Scientist: What is the target?

Colleague: A TIGR04540 family protein from Bacilli, possibly just one domain of it. The site is mostly helical, with a little loop.

Scientist: The target sequence is MDFRRFYRTQRELGTAINEIIDAYWAEQLNDQQLSEKVKSIYKWNQEKLMKEQDFTTVIRQMCGKRRLKIVKDVLNNTEKA

The starting binder, a nanobody, is QVQLVESGGGSVQAGGSLRLSCAASGSTSDVFTYGWFRQAPGKEREGVAALRAKTGATYYANSVKGRFTVSLDNAKNTVYLQMNSLKPEDTALYYCAAALSFSLGTLSEEAYDYWGQGTQVTVSA

In silico complex, binder last:
Amino acid sequence: MDFRRFYRTQRELGTAINEIIDAYWAEQLNDQQLSEKVKSIYKWNQEKLMKEQDFTTVIRQMCGKRRLKIVKDVLNNTEKA
Amino acid sequence: QVQLVESGGGSVQAGGSLRLSCAASGSTSDVFTYGWFRQAPGKEREGVAALRAKTGATYYANSVKGRFTVSLDNAKNTVYLQMNSLKPEDTALYYCAAALSFSLGTLSEEAYDYWGQGTQVTVSA
């Protein structure tokens, strides 16, 4: 699966997030790769990913709580270093 | 809320084996990672082994690689630490821990939310 930095639409972004998390669950990505890809998504797609202090409605509906919890965990983890 | 109860500790001569168990109860479906830690007298508590509950991926401290194996029985919600080729330096109070969140620091204390009371392992020369 080819993971880009920037996505044009929230639907494409939501699909990419799902593919990253599902690849991690399938052990196709390790912990470090998961962290790097999620941070890249956050860095290059903030307006499509986030609104105010939460995920956008489209992202919440497409990805669901389980995947987005992992996304939140990754993003919160980097602040503890 | 996750509760953890360790068992299986004891005394053994160097070169021997022990198997520790950690029975998990409560909201165990929320556990992302289980970890084993140990604290020897006069030392800081250190991570020994960890296991990602969903994927089964395992992590070990260098000092125990090849000698210790962590595993999970999902049906029993019980985490095991098989300890082989034990050395006197393995003498410690061993703790089971559970983390609800992803963290890169799988052997770092601060990644873990719930802790057991510990079980003593003593390895004599």

How should I read the results?

Colleague: Structures and changes in binding are all computed, and none is measured. Numbering runs sequentially along each chain, without an antibody scheme. Each round is compared with the template, the best design so far.

Scientist: Round one is F102G, in the binder's CDR3. The phenylalanine lies against target D31, L34, D73 and V74, and its backbone hydrogen-bonds to D73. What happens?

Colleague: Computed binding drops sharply, and the binder has no reliable placement. Glycine probably leaves the hydrophobic patch at L34 and V74 unfilled and loosens the loop.

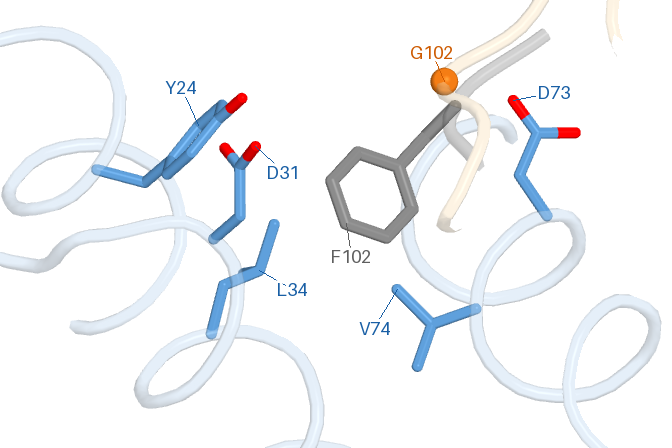
F102G on the template's pose near target Y24, D31, L34, D73 and V74, with the old side chain gray, the new orange and the target blue. In every panel, a dashed line is a polar contact in that particular model; a bond that most other predictions lack is treated as absent in the text.

Scientist: Next come Y34F, T55S and L104F. Binder Y34 in CDR1 has no steady partner, T55 in CDR2 touches target W25 and E27, and L104 in CDR3 touches target D31.

Colleague: That is a large predicted loss. F34 stays out of contact, S55 loses E27, and F104 adds target S35. Hydrogen bonds also appear from binder A57's backbone to E27 and from binder S101 to target K69. Added contacts evidently don't ensure improvement, and no single swap can be blamed.

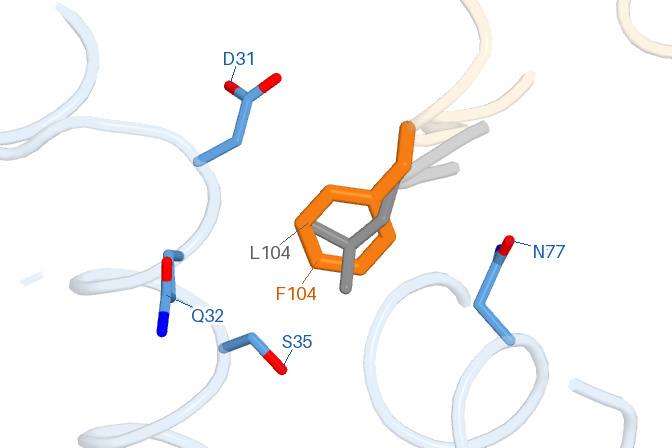
L104F with target D31, Q32, S35 and N77.

Scientist: What about A99S in CDR3, where alanine has no steady target contact?

Colleague: It is predicted to be neutral, so the template stays. Serine also stays clear of the target, and its small hydroxyl seems tolerated.

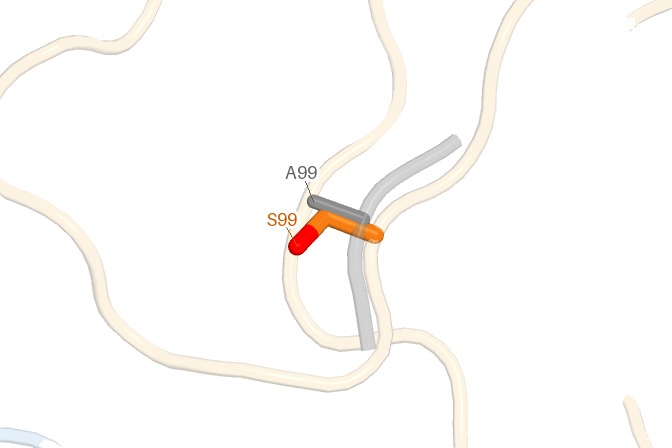
A99S, with no target residue close enough to draw.

Scientist: And S103H? That CDR3 serine hydrogen-bonds to target N77.

Colleague: The variant is predicted to bind much worse. Histidine rests against N77 without the bond, and binder F102 no longer lies against target D73. In this template, the bulkier ring may disturb its neighbor.

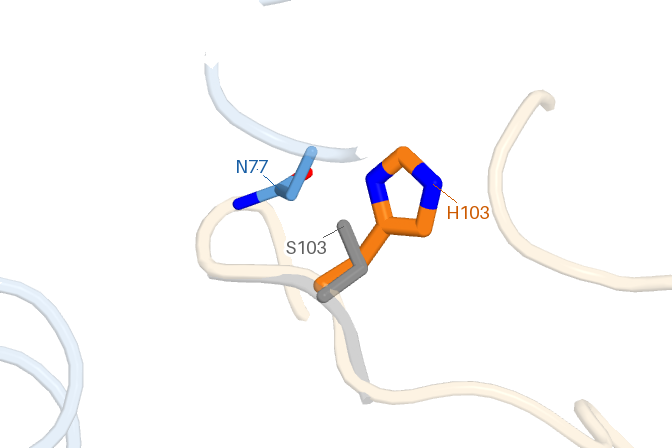
S103H with target N77.

Scientist: Take T55N, S101R and F102L together. T55 touches target W25 and E27, S101 grazes K69 and D73, and F102 covers the patch around L34 and V74.

Colleague: Computed binding falls steeply, leaving the arrangement uncertain. Losing the aromatic ring is a plausible cause, but either other swap could contribute.

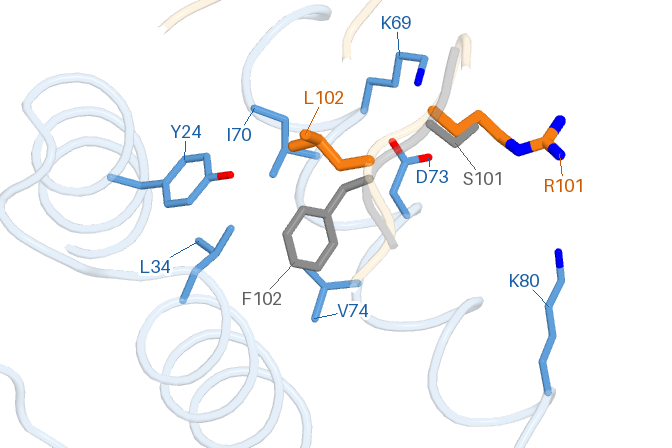
F102L and S101R on the template's pose, with target Y24, L34, K69, I70, D73, V74 and K80.

Scientist: How does R52K fare? This CDR2 arginine forms a salt bridge with target D31.

Colleague: It is predicted to be strongly deleterious. Lysine keeps the bridge, but binder Y59 loses its hydrogen bond to D31 while binder T106 gains one. Charge alone seems insufficient: arginine's flat, branched tip may organize the bonding around that aspartate.

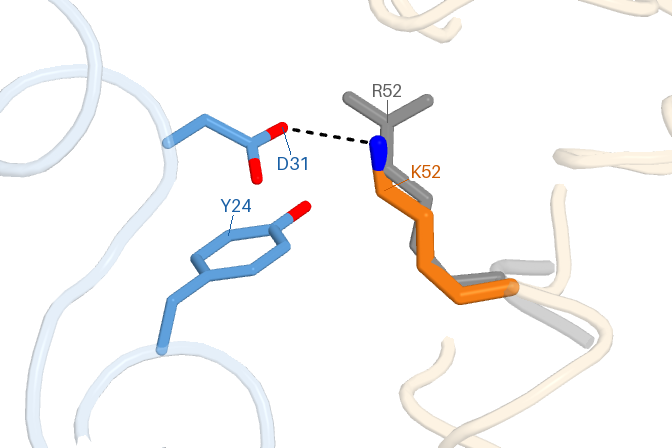
R52K with target Y24 and D31.

Scientist: Then G105E, at a CDR3 glycine with no steady target contact?

Colleague: Computed binding goes up, and this becomes the template. Glutamate has no steady partner either, so contacts don't explain the gain. Replacing glycine might restrain the loop.

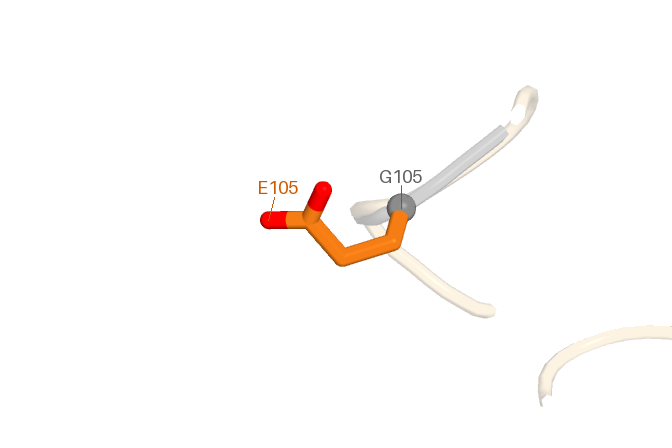
G105E, with no target residue within drawing range.

Scientist: With E105 in place, what does E110Y do? That CDR3 glutamate makes no lasting contact with the target.

Colleague: Predicted binding is about the same, so the swap isn't kept. Tyrosine finds no lasting contact either, which may be why such different chemistry is tolerated.

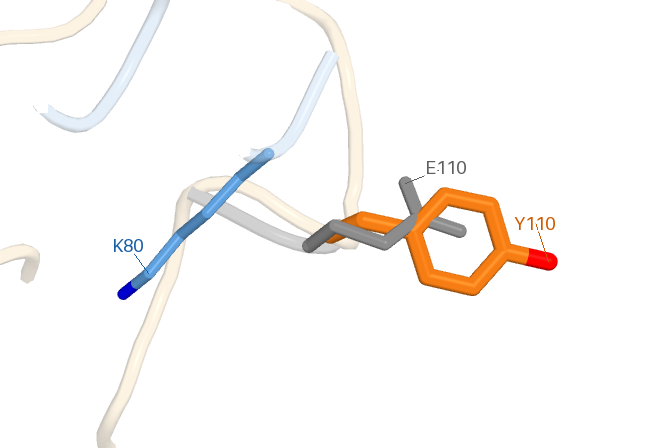
E110Y with target K80.

Scientist: Now Y59E in CDR2. The tyrosine lies against target D31 and hydrogen-bonds to it.

Colleague: The predicted loss is large. Glutamate holds neither contact. It lacks the ring and hydroxyl donor, and its negative charge probably suits a neighboring aspartate poorly.

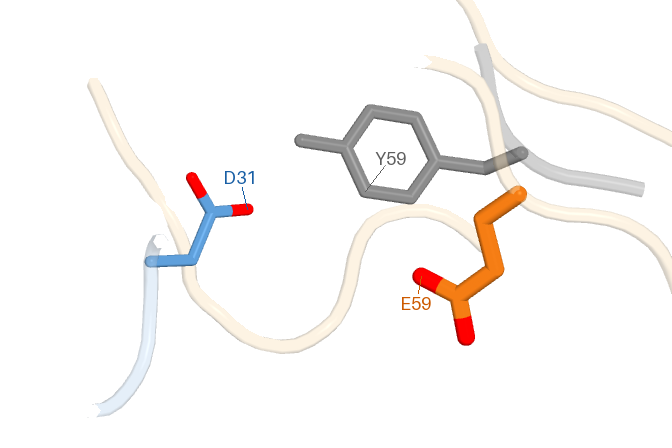
Y59E with target D31.

Scientist: What of L104V? In this template the leucine touches target D31 and S35.

Colleague: It is predicted to bind worse. Valine keeps D31 but loses S35, presumably because it is too short to cover the same surface.

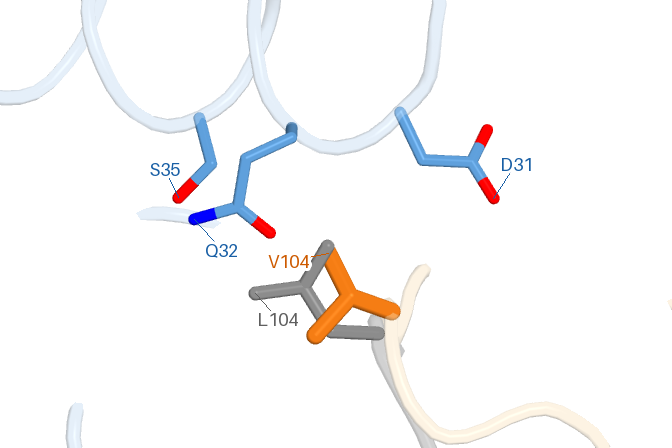
L104V with target D31, Q32 and S35.

Scientist: And Y59R, replacing the tyrosine that leans on and bonds to target D31?

Colleague: Computed binding goes far down. Despite its complementary charge, arginine makes no steady target contact. With both charges faring badly, tyrosine's shape and hydroxyl placement are likely what count.

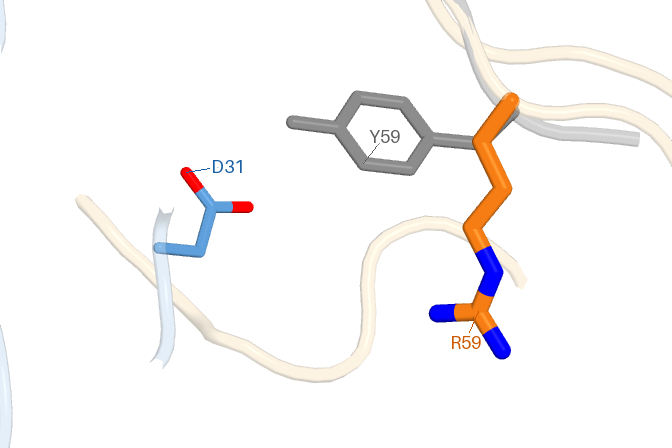
Y59R with target D31.

Scientist: Consider K54R in CDR2. The lysine rests on target W25, close to the like charge of target R66.

Colleague: This is predicted to be beneficial, and it joins E105 in the template. Arginine still touches W25 and sits near R66, while binder R52 loses a hydrogen bond to target Y24. The contacts show no clear cause, though arginine's flat tip may lie better against tryptophan.

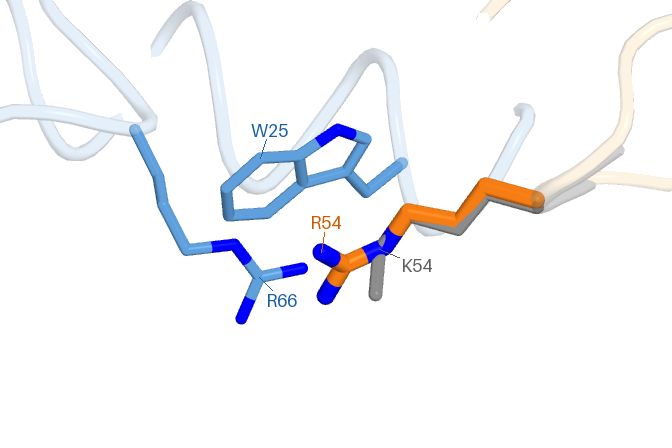
K54R with target W25 and R66.

Scientist: Next are F32I, S101P and F102Y. F32 in CDR1 touches target Y24 and I70, and S101 touches D73. F102 covers its patch, with backbone bonds now to both D73 and N77.

Colleague: Together they bring a large predicted loss, with no trustworthy binding geometry. Isoleucine removes a ring, proline constrains the backbone, and tyrosine brings a hydroxyl to a partly hydrophobic patch. Any of these might be responsible.

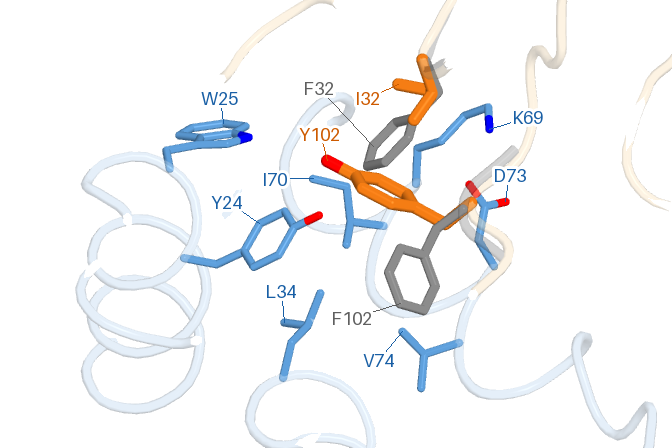
F102Y and F32I on the template's pose, with target Y24, W25, L34, K69, I70, D73 and V74.

Scientist: How about F32Y, Y59M and L100F? F32 meets target Y24 and I70, Y59 bonds to D31, and the backbone of L100 in CDR3 bonds to K69.

Colleague: The combination is predicted to bind far worse, and its placement is unresolved. Methionine cannot supply tyrosine's hydroxyl, which fits the earlier results at 59, but the other swaps cannot be judged separately.

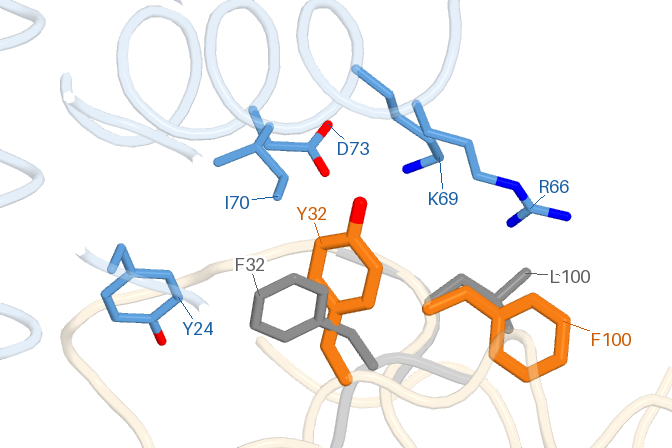
F32Y and L100F with target Y24, R66, K69, I70 and D73.

Scientist: What happens with R52E, at the arginine that bridges to target D31?

Colleague: Computed binding plunges, and no dependable pose emerges. Reversing the charge likely turns attraction into repulsion. Taken with the lysine result, this suggests the position needs both arginine's charge and its shape.

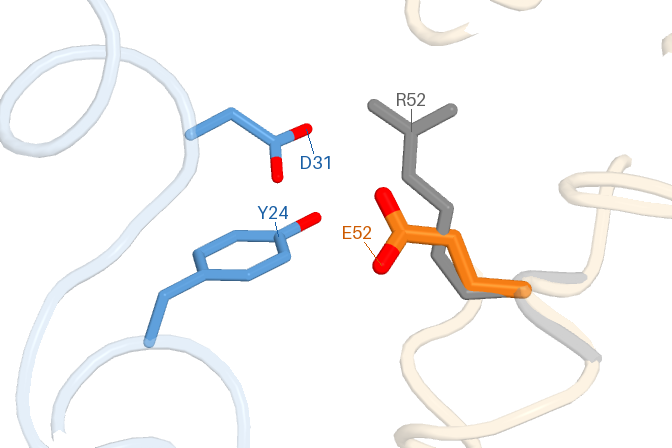
R52E on the template's pose, with target Y24 and D31.

Scientist: Then T55I, Y59E and L104I. T55 touches target W25 and E27, Y59 bonds to D31, and L104 touches D31 and S35.

Colleague: The set is predicted to be strongly deleterious, with the binder's position unclear. Y59E was very costly alone and could account for this, so we learn little about either isoleucine.

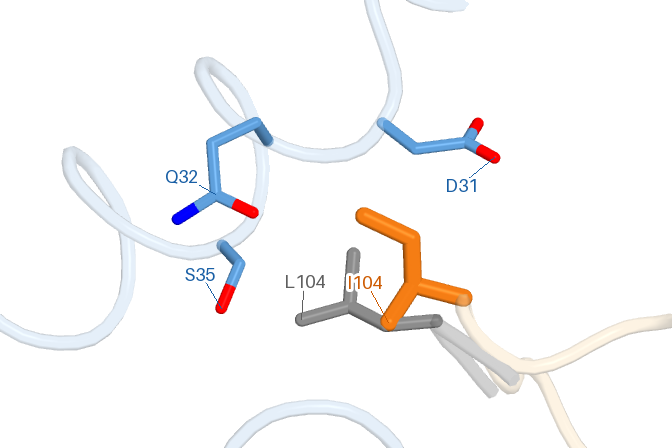
L104I on the template's pose, with target D31, Q32 and S35.

Scientist: And F102V alone, replacing the ring against target D31, L34, D73 and V74?

Colleague: It gives a large predicted loss and no settled pose. Valine is hydrophobic but small, so, as with glycine, the patch probably goes underfilled.

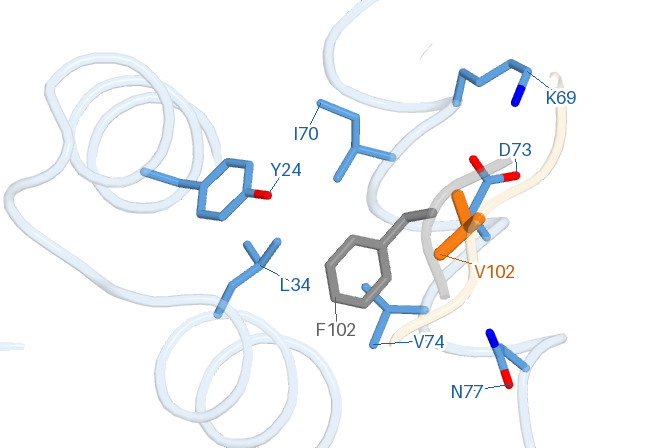
F102V on the template's pose, with target Y24, L34, K69, I70, D73, V74 and N77.

Scientist: Now A99S, S103H and E110S. A99 has no steady partner, S103 hydrogen-bonds to target N77, and E110 just brushes target E79.

Colleague: Computed binding goes up, and all three enter the template. Neither new serine holds a target contact, H103 rests against N77, and binder F32 loses target Y24. Earlier, A99S alone was neutral and S103H alone very costly, but that template lacked E105 and R54. Removing a negative charge near E79 might help, though no swap is isolated here. Histidine's effect apparently depends on its context.

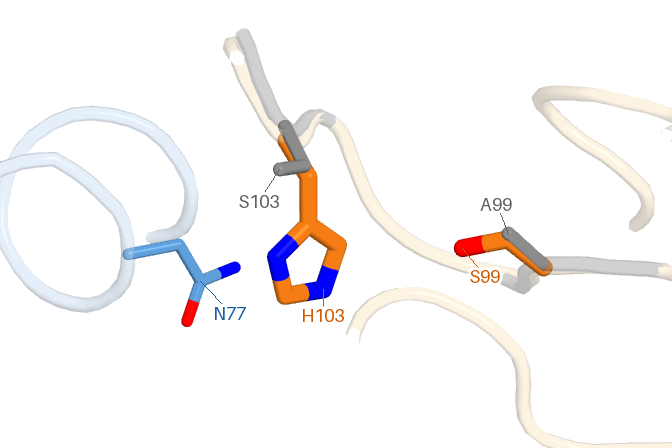
S103H and A99S with target N77.

Scientist: What about R54W, Y59N and F102V? R54 rests on target W25, Y59 bonds to D31, and F102 covers L34 and V74.

Colleague: The design is predicted to bind much worse, and cannot be placed reliably. F102V was already damaging alone, and losing Y59 probably adds to that. Tryptophan's own effect remains unknown.

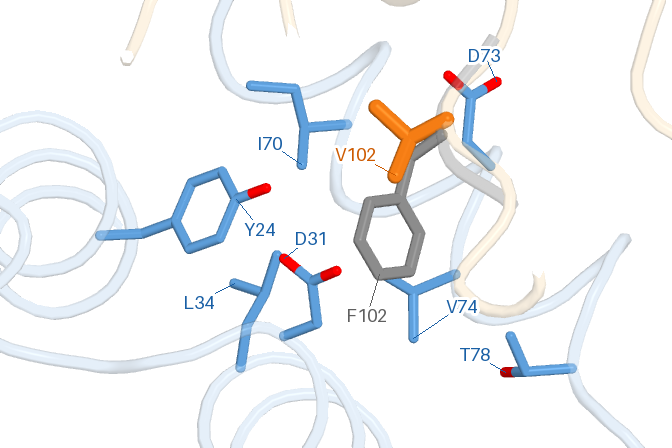
F102V on the template's pose, with target Y24, D31, L34, I70, D73, V74 and T78.

Scientist: Which design is best overall?

Colleague: The template from round eighteen, carrying K54R, A99S, S103H, G105E and E110S. It is predicted to bind far better than the start, with a confidently modelled interface. Its sequence is QVQLVESGGGSVQAGGSLRLSCAASGSTSDVFTYGWFRQAPGKEREGVAALRARTGATYYANSVKGRFTVSLDNAKNTVYLQMNSLKPEDTALYYCAASLSFHLETLSESAYDYWGQGTQVTVSA

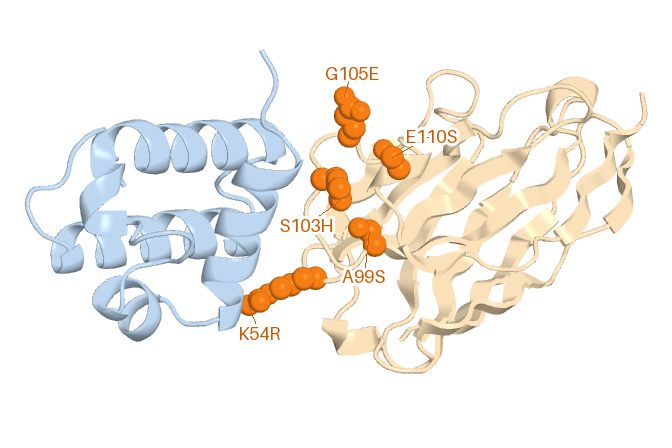
The whole final complex, with the target pale blue, the binder pale orange and side chains that differ from the start as orange spheres.

Scientist: So what does this target want from a binder?

Colleague: The predictions favor phenylalanine at binder 102, covering target L34 and V74 while its backbone bonds to D73 and N77. Around target D31 they favor arginine at 52 for the salt bridge, tyrosine at 59 for its ring and hydrogen bond, and leucine over valine at 104. Against target W25, arginine at 54 is preferred to lysine.

The best design also keeps binder F32 against target I70, T55 against W25 and E27, and L100's backbone bonded to K69, though none was varied alone. Glutamate at 105 is favored without a steady contact, and histidine at 103 only in the later combination. The predictions argue against shrinking 102 or 104, putting either charge at 59, or replacing R52, even with lysine.